Designing a nanobody against a thioredoxin family protein

The target was a thioredoxin family protein from Alphaproteobacteria, possibly one domain of a longer chain. Its binding site combined a strand, a neighboring helix and nearby loops. All structures and outcomes here came from computer models, and none was measured.

Target sequence: MIKTFAFLFLSCVAQPAVADRILLMAEEEGCYWCDQWTFEIGAIYSKTTEGQSAPLKRYDLHAGPPPDITLAMPVNFTPTFMLIQDGVEVGRIEGYPGSNFFWGLLDQLIQQAPAVISSEG

Starting nanobody: QVQLVETGGGLVQAGGSLRLSCAASGRTISDYNMAWFRQAPGTEREFVALILVNGNAFYADSVKGRFVISRDNDKNMAYLQMNSLKSEDTAIYYCGAGPARRIRFPGSPSSYDYWGQGTQVTVSS

Here is the predicted structure of the unmutated complex.
Amino acid sequence: MIKTFAFLFLSCVAQPAVADRILLMAEEEGCYWCDQWTFEIGAIYSKTTEGQSAPLKRYDLHAGPPPDITLAMPVNFTPTFMLIQDGVEVGRIEGYPGSNFFWGLLDQLIQQAPAVISSEG
Amino acid sequence: QVQLVETGGGLVQAGGSLRLSCAASGRTISDYNMAWFRQAPGTEREFVALILVNGNAFYADSVKGRFVISRDNDKNMAYLQMNSLKSEDTAIYYCGAGPARRIRFPGSPSSYDYWGQGTQVTVSS
């Protein structure tokens, strides 16, 4: 009487670390300044230190923000960029003030936010 | 409520220097972006310089390389060092404070909630 225990090893594919921080962009169709941001910044954003620290997530203003996100106040401008830490807004840039101001303002929001425990794995 | 008081204005010859000070009271400026604007007679308030809470600074093209904005959070002060002054720098200079966590048009006066009464700078040729 032979009892064969087949133990199925479920390969755990290592999931990439989920960033605790995102840059949430409210946009809408026909938004001139959303298009300007996308042209000037959007194409390179993911390659920057800022973009790696706060990956971009876009949403259509009229569809509402992603679930499980708490905004500090209503969104009344497009584009509006909100720094989200652990599902909670910690700061925002209302409108696109041009590339020079945008990077400096975003850097301040990131530096003022609670520390992110980054993990590679 | 933040109160802001500018000092250090005056009369100076072209090519000279002045240092403006902005003393804040009521609250610490550690949560505020600080800016200098100026207004000549018959014009709108014009952006001069901005310093963020983290120390990053921005300047109008007309003053780049000549003016330096700084802040000292421990003393609750912001400063504008003005070098190589020109007659077109003649204006009333205003210190403004705006929230660091909700930022709109940073070159616009509407982005700043608190203002001083201003200090006159006059540059003679």

Residues were numbered sequentially along each chain, without an antibody numbering scheme. The nanobody's CDR3 loop ran alongside the target strand at Val90 to Glu94, while CDR1, CDR2 and framework residue Phe47 met the target helix around Phe101, Leu105 and Gln108. Each step applied mutations to the template, the best nanobody so far.

Step 1. p.Asn33His + p.Ile103Pro + p.Arg104Gly was predicted to impair binding severely. In the template, CDR1's Asn33 hydrogen-bonded to target Gln108. In CDR3, Ile103 paired its backbone with target Arg92 and Glu94, and Arg104 rested against Glu94. The variant had no reliable pose. Proline lacks a backbone NH and plausibly broke the strand pairing, though the other mutations could have contributed.

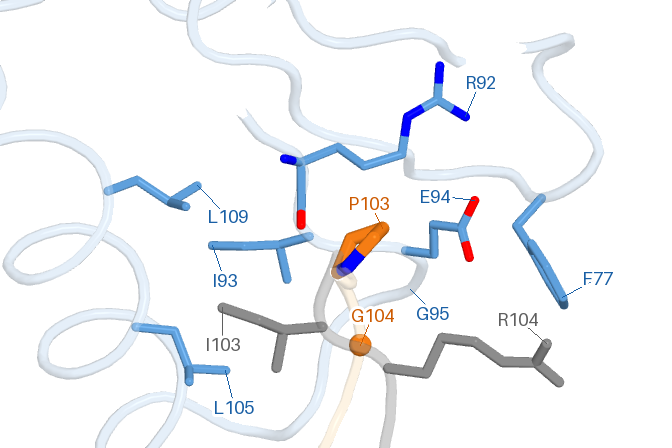
p.Ile103Pro + p.Arg104Gly overlaid on the template's pose near target Arg92 and Glu94, with old side chains gray, new ones orange and target residues blue. Each close-up shows one of several predicted models, with close polar atoms joined by dashes; the text goes by what most predictions agree on, which may be fewer bonds.

Step 2. p.Leu50Gln + p.Ile103Leu + p.Pro106Thr was computed to be strongly unfavorable. CDR2's Leu50 and CDR3's Pro106 had both leaned on target Phe101, while Pro106 and Ile103 touched target Leu105. The new complex could not be placed with confidence. Putting polar glutamine and threonine against this greasy patch seemed a likelier cause than the conservative leucine swap.

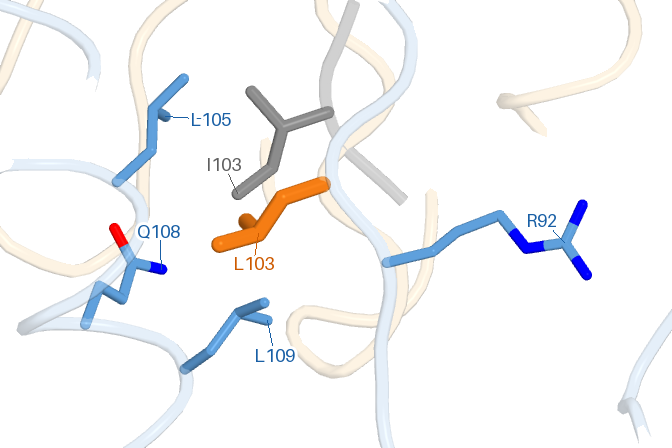
p.Ile103Leu beside target Arg92, Leu105 and Leu109.

Step 3. p.Asn56Glu + p.Ala100Val + p.Arg101Gly was predicted to impair binding. CDR2's Asn56 had only grazed target Gly104, and Ala100 in CDR3 had made a backbone hydrogen bond to target Gln108. Arg101 had paired with the backbone of target Arg92 and bonded to those of Val90 and Gln112. No dependable pose emerged, but glycine may have loosened the loop where it met the strand.

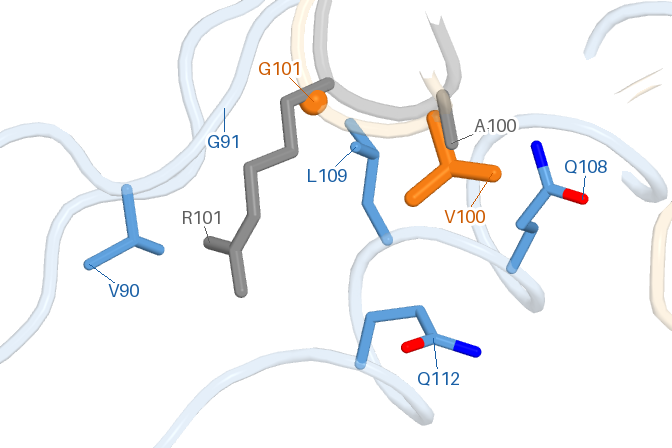
p.Ala100Val + p.Arg101Gly near target Val90, Gln108 and Gln112.

Step 4. Binding was predicted to suffer badly with p.Leu52Tyr + p.Asn54Gln + p.Gly107Phe. In CDR2, Leu52 had nestled against target Gly104, Leu105 and Gln108, and Asn54 had hydrogen-bonded to target Gln111. CDR3's Gly107 had no lasting contact. All three replacements were larger, so crowding was possible, but the uncertain pose left this unresolved.

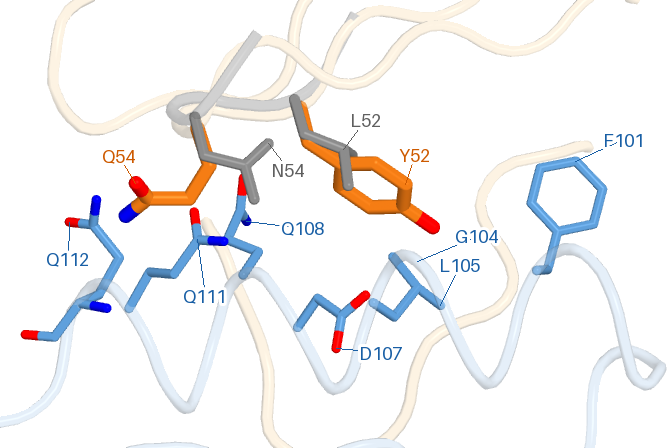
p.Leu52Tyr + p.Asn54Gln overlaid on the template's pose near target Gly104, Gln108 and Gln111.

Step 5. p.Asn33Gly + p.Arg101Gly was computed to be highly unfavorable. It removed the nanobody side chains that bonded to target Gln108 and to the backbones of Val90 and Gln112. The model settled on no convincing arrangement, perhaps reflecting both lost bonds and floppier loops.

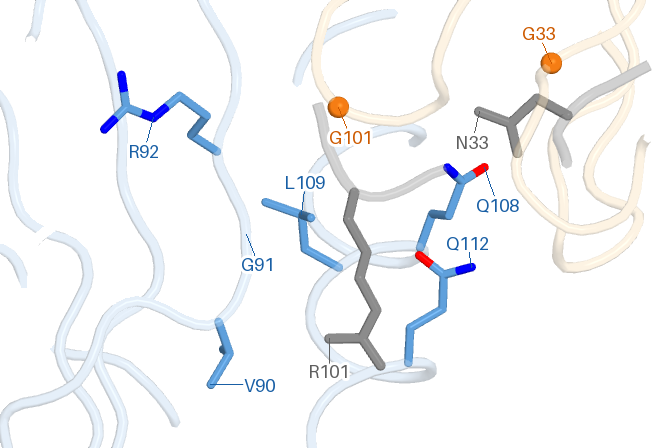
p.Asn33Gly + p.Arg101Gly near target Val90, Arg92 and Gln108.

Step 6. p.Arg101Lys + p.Arg102Gly was predicted to impair binding sharply. CDR3's Arg102 had lain against target Met73, Arg92 and Glu94, forming a salt bridge with the last. Glycine could supply neither the bridge nor the packing, and lysine at 101 kept arginine's charge without its broad hydrogen-bonding tip. With no trustworthy pose, either could have been responsible.

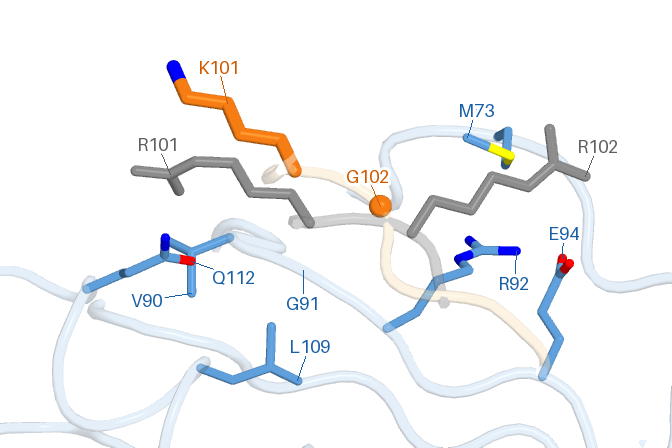
p.Arg101Lys + p.Arg102Gly near target Met73, Arg92 and Glu94.

Step 7. For p.Asn33Thr + p.Arg104Gly, the computed effect was very unfavorable, and the pose was unreliable. Threonine may have been too short to reproduce Asn33's bond to target Gln108, while glycine removed a positive side chain from beside target Glu94. The same two nanobody positions had changed in step 1, again inseparably.

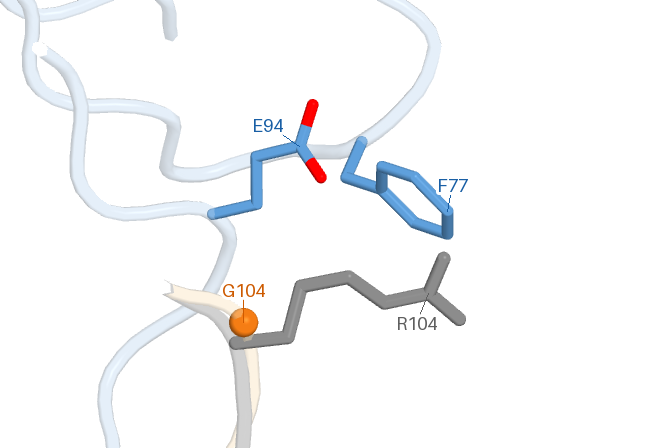
p.Arg104Gly beside target Phe77 and Glu94.

Step 8. p.Asn33Thr + p.Arg101Gln was predicted to impair binding. Both replacements remained polar, yet no well-defined complex resulted. The original bonds, from Asn33 to target Gln108 and from Arg101 to target Val90 and Gln112, may have needed a particular reach and geometry.

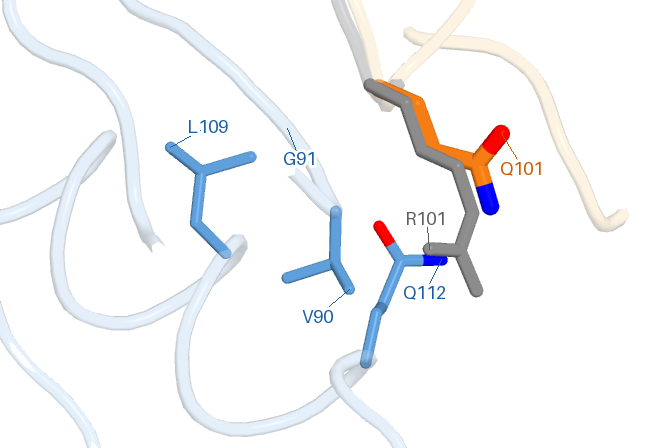
p.Arg101Gln near target Val90 and Gln112.

Step 9. p.Ser30Asp + p.Asn54Ser was computed to be roughly neutral, and the template stayed. CDR1 position 30, previously without a steady contact, now brushed target Gln112. Ser54 lost the hydrogen bond to target Gln111 and only skimmed that residue and Gln108, suggesting the bond was dispensable.

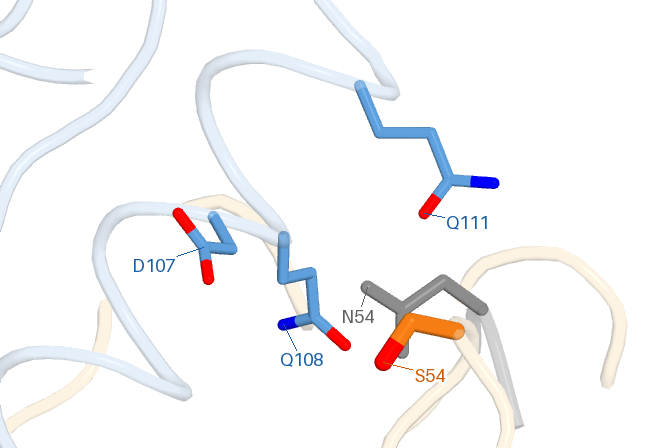
p.Asn54Ser near target Gln108 and Gln111.

Step 10. p.Ile103Leu + p.Phe105Ala was predicted to improve binding and became the template. Leu103 kept the strand pairing and the contact with target Leu105, and also reached target Ile93 and Leu109. CDR3 position 105 touched the target only lightly, before and after. Elsewhere, Asn54 gained a backbone bond to target Gln108, and Leu50 slipped off target Phe101. A better hydrophobic fit between strand and helix might explain the gain, which also pointed away from Leu103 as the cause in step 2.

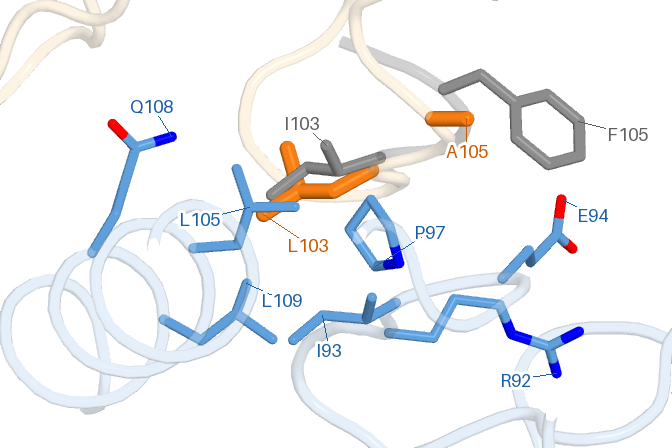
p.Ile103Leu + p.Phe105Ala near target Ile93, Pro97, Leu105 and Leu109.

Step 11. p.Met34Ile + p.Ala100Tyr was computed to be favorable and was carried forward. CDR1 position 34 made no steady target contact in either form. Tyr100 traded alanine's backbone bond for packing against target Gln108, Leu109 and Gln112. Leu52 settled against target Gly104, while the contacts that Asn54 and Leu103 had just gained disappeared. The ring probably covered helix surface beyond alanine's reach, although an internal effect of Ile34 remained possible.

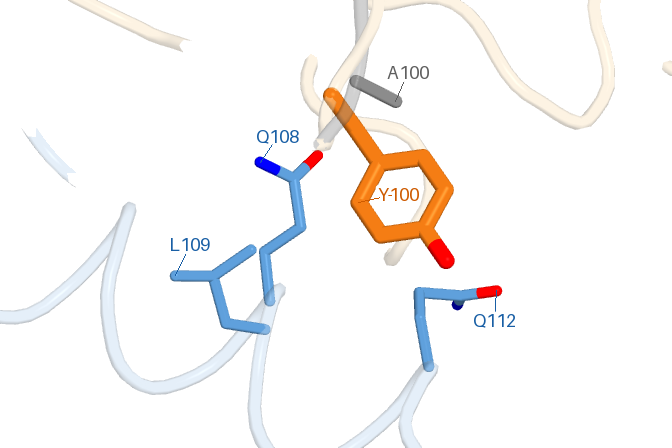
p.Ala100Tyr beside target Gln108, Leu109 and Gln112.

Step 12. p.Gly98Ala + p.Leu103Gln + p.Gly107Pro was predicted to improve binding greatly, giving a new template. Pro107 sat against target Phe101, which glycine had hardly reached. Gln103 retained the strand pairing and the contact with target Leu105, so a polar side chain could serve there. Position 98 stayed clear of the target. Replacing glycines may have stiffened CDR3, but the contacts alone did not explain so large a gain.

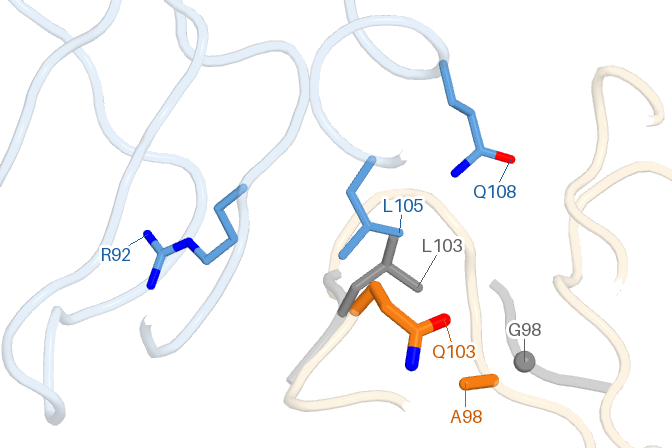
p.Gly98Ala + p.Leu103Gln with target Arg92, Leu105 and Gln108.

Step 13. p.Asn33Tyr + p.Asn54Gly + p.Arg102Asp was computed to be strongly unfavorable, with no credible pose. Asn33 and Asn54 had bonded to target Gln108 and Gln111, respectively. Aspartate at 102 replaced the salt bridge to target Glu94 with a like charge, so repulsion was a reasonable suspect, as was tyrosine's bulk at 33.

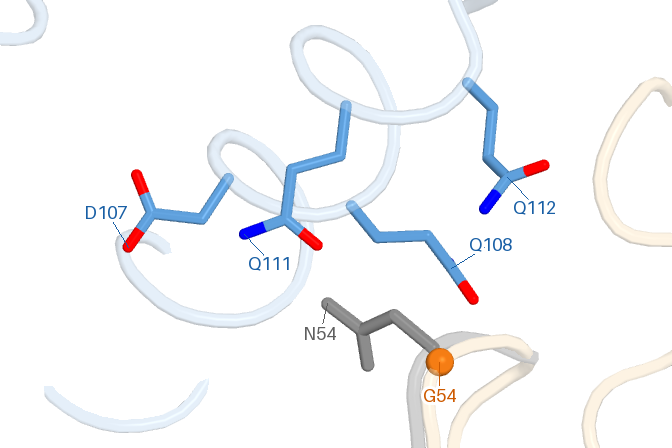
p.Asn54Gly overlaid on the template's pose near target Gln108 and Gln111.

Step 14. A large predicted impairment followed p.Phe58Trp + p.Tyr100Arg + p.Arg101Tyr. CDR2's Phe58 had rested on target Asn100 and Phe101, the nanobody's Tyr100 had covered target Leu109, and its Arg101 had paired with target Arg92. The variant's placement was uncertain. A charge beside that leucine, or poorly fitting rings at 58 and 101, could have been the cause.

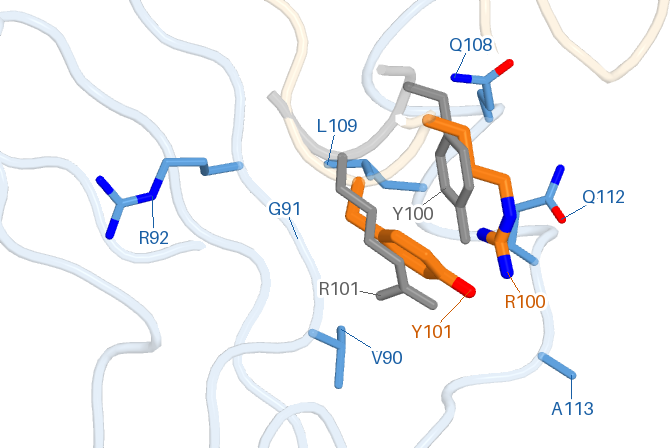
p.Tyr100Arg + p.Arg101Tyr near target Arg92, Leu109 and Gln112.

Step 15. p.Asn54Gly + p.Tyr100Trp + p.Pro107Leu was predicted to improve binding and replaced the template. Trp100 kept target Leu109 and Gln112 and exchanged Gln108 for Val90, spanning helix and strand. Leu107 maintained the contact with target Phe101, though Pro106 lost target Leu105. Gly54 gave up the bond to target Gln111, again suggesting it was expendable. The broader ring plausibly helped, but was not tested alone.

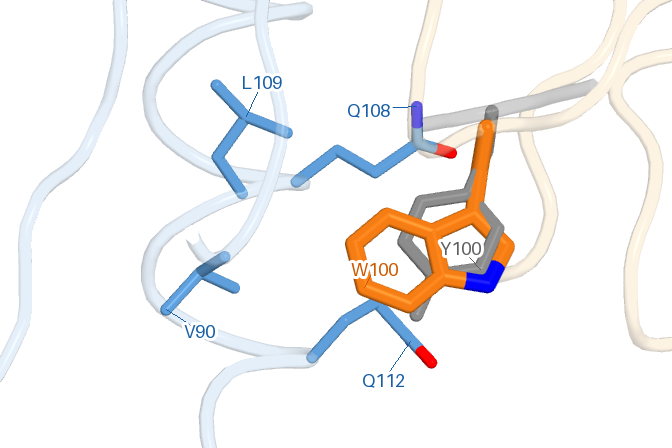
p.Tyr100Trp beside target Val90, Leu109 and Gln112.

Step 16. p.Asn56Asp + p.Trp100Asn was computed to be markedly unfavorable. The nanobody's new Asn100 only grazed target Gln108, Leu109 and Gln112, and no longer reached Val90. Asp56 lost a faint touch on target Gly104. The missing aromatic packing was the likelier explanation, although the added charge could have mattered.

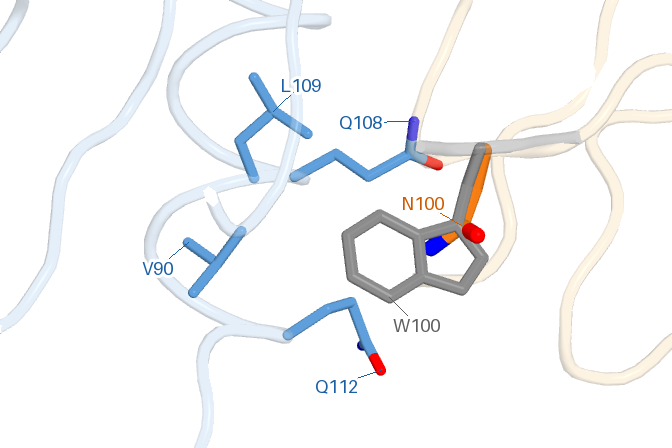
p.Trp100Asn near target Val90, Leu109 and Gln112.

The best design overall came from step 15 and carried p.Met34Ile + p.Asn54Gly + p.Gly98Ala + p.Ala100Trp + p.Ile103Gln + p.Phe105Ala + p.Gly107Leu. It was predicted to bind far better than the starting nanobody, with a confidently modeled interface.

Final nanobody: QVQLVETGGGLVQAGGSLRLSCAASGRTISDYNIAWFRQAPGTEREFVALILVGGNAFYADSVKGRFVISRDNDKNMAYLQMNSLKSEDTAIYYCGAAPWRRQRAPLSPSSYDYWGQGTQVTVSS

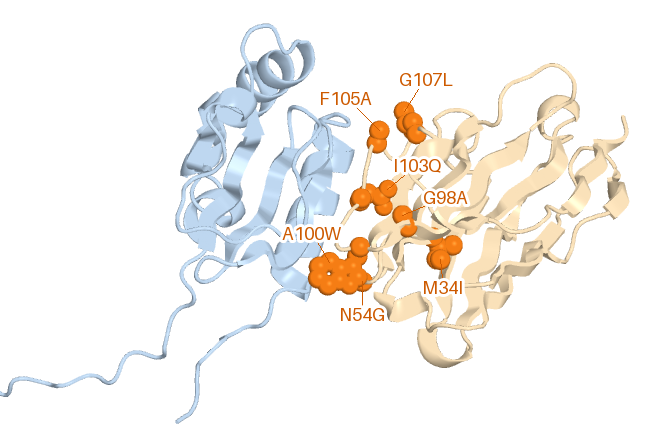
The final complex, with the target pale blue, the nanobody pale orange and side chains that differ from the start as orange spheres.

For this target, the predictions favored a CDR3 that paired its backbone with target Arg92 and Glu94 through positions 101 and 103. Position 103 accepted isoleucine, leucine or glutamine. A large aromatic at nanobody position 100 suited target Leu109 and Gln112, with tryptophan also reaching Val90, and Arg102 and Arg104 complemented target Glu94. The models also favored nonpolar cover for target Phe101 from nanobody Phe47, Leu50, Phe58, Pro106 and a proline or leucine at 107. Leu52 lay along the target helix, where Asn33 and the backbone of Val53 bonded to target Gln108.

The predictions argued against replacing nanobody Asn33, Arg101, Arg102 or Arg104, placing proline at 103, or putting a polar or charged residue such as asparagine or arginine at 100. Because mutations always came in groups, each of these cautions remained an inference.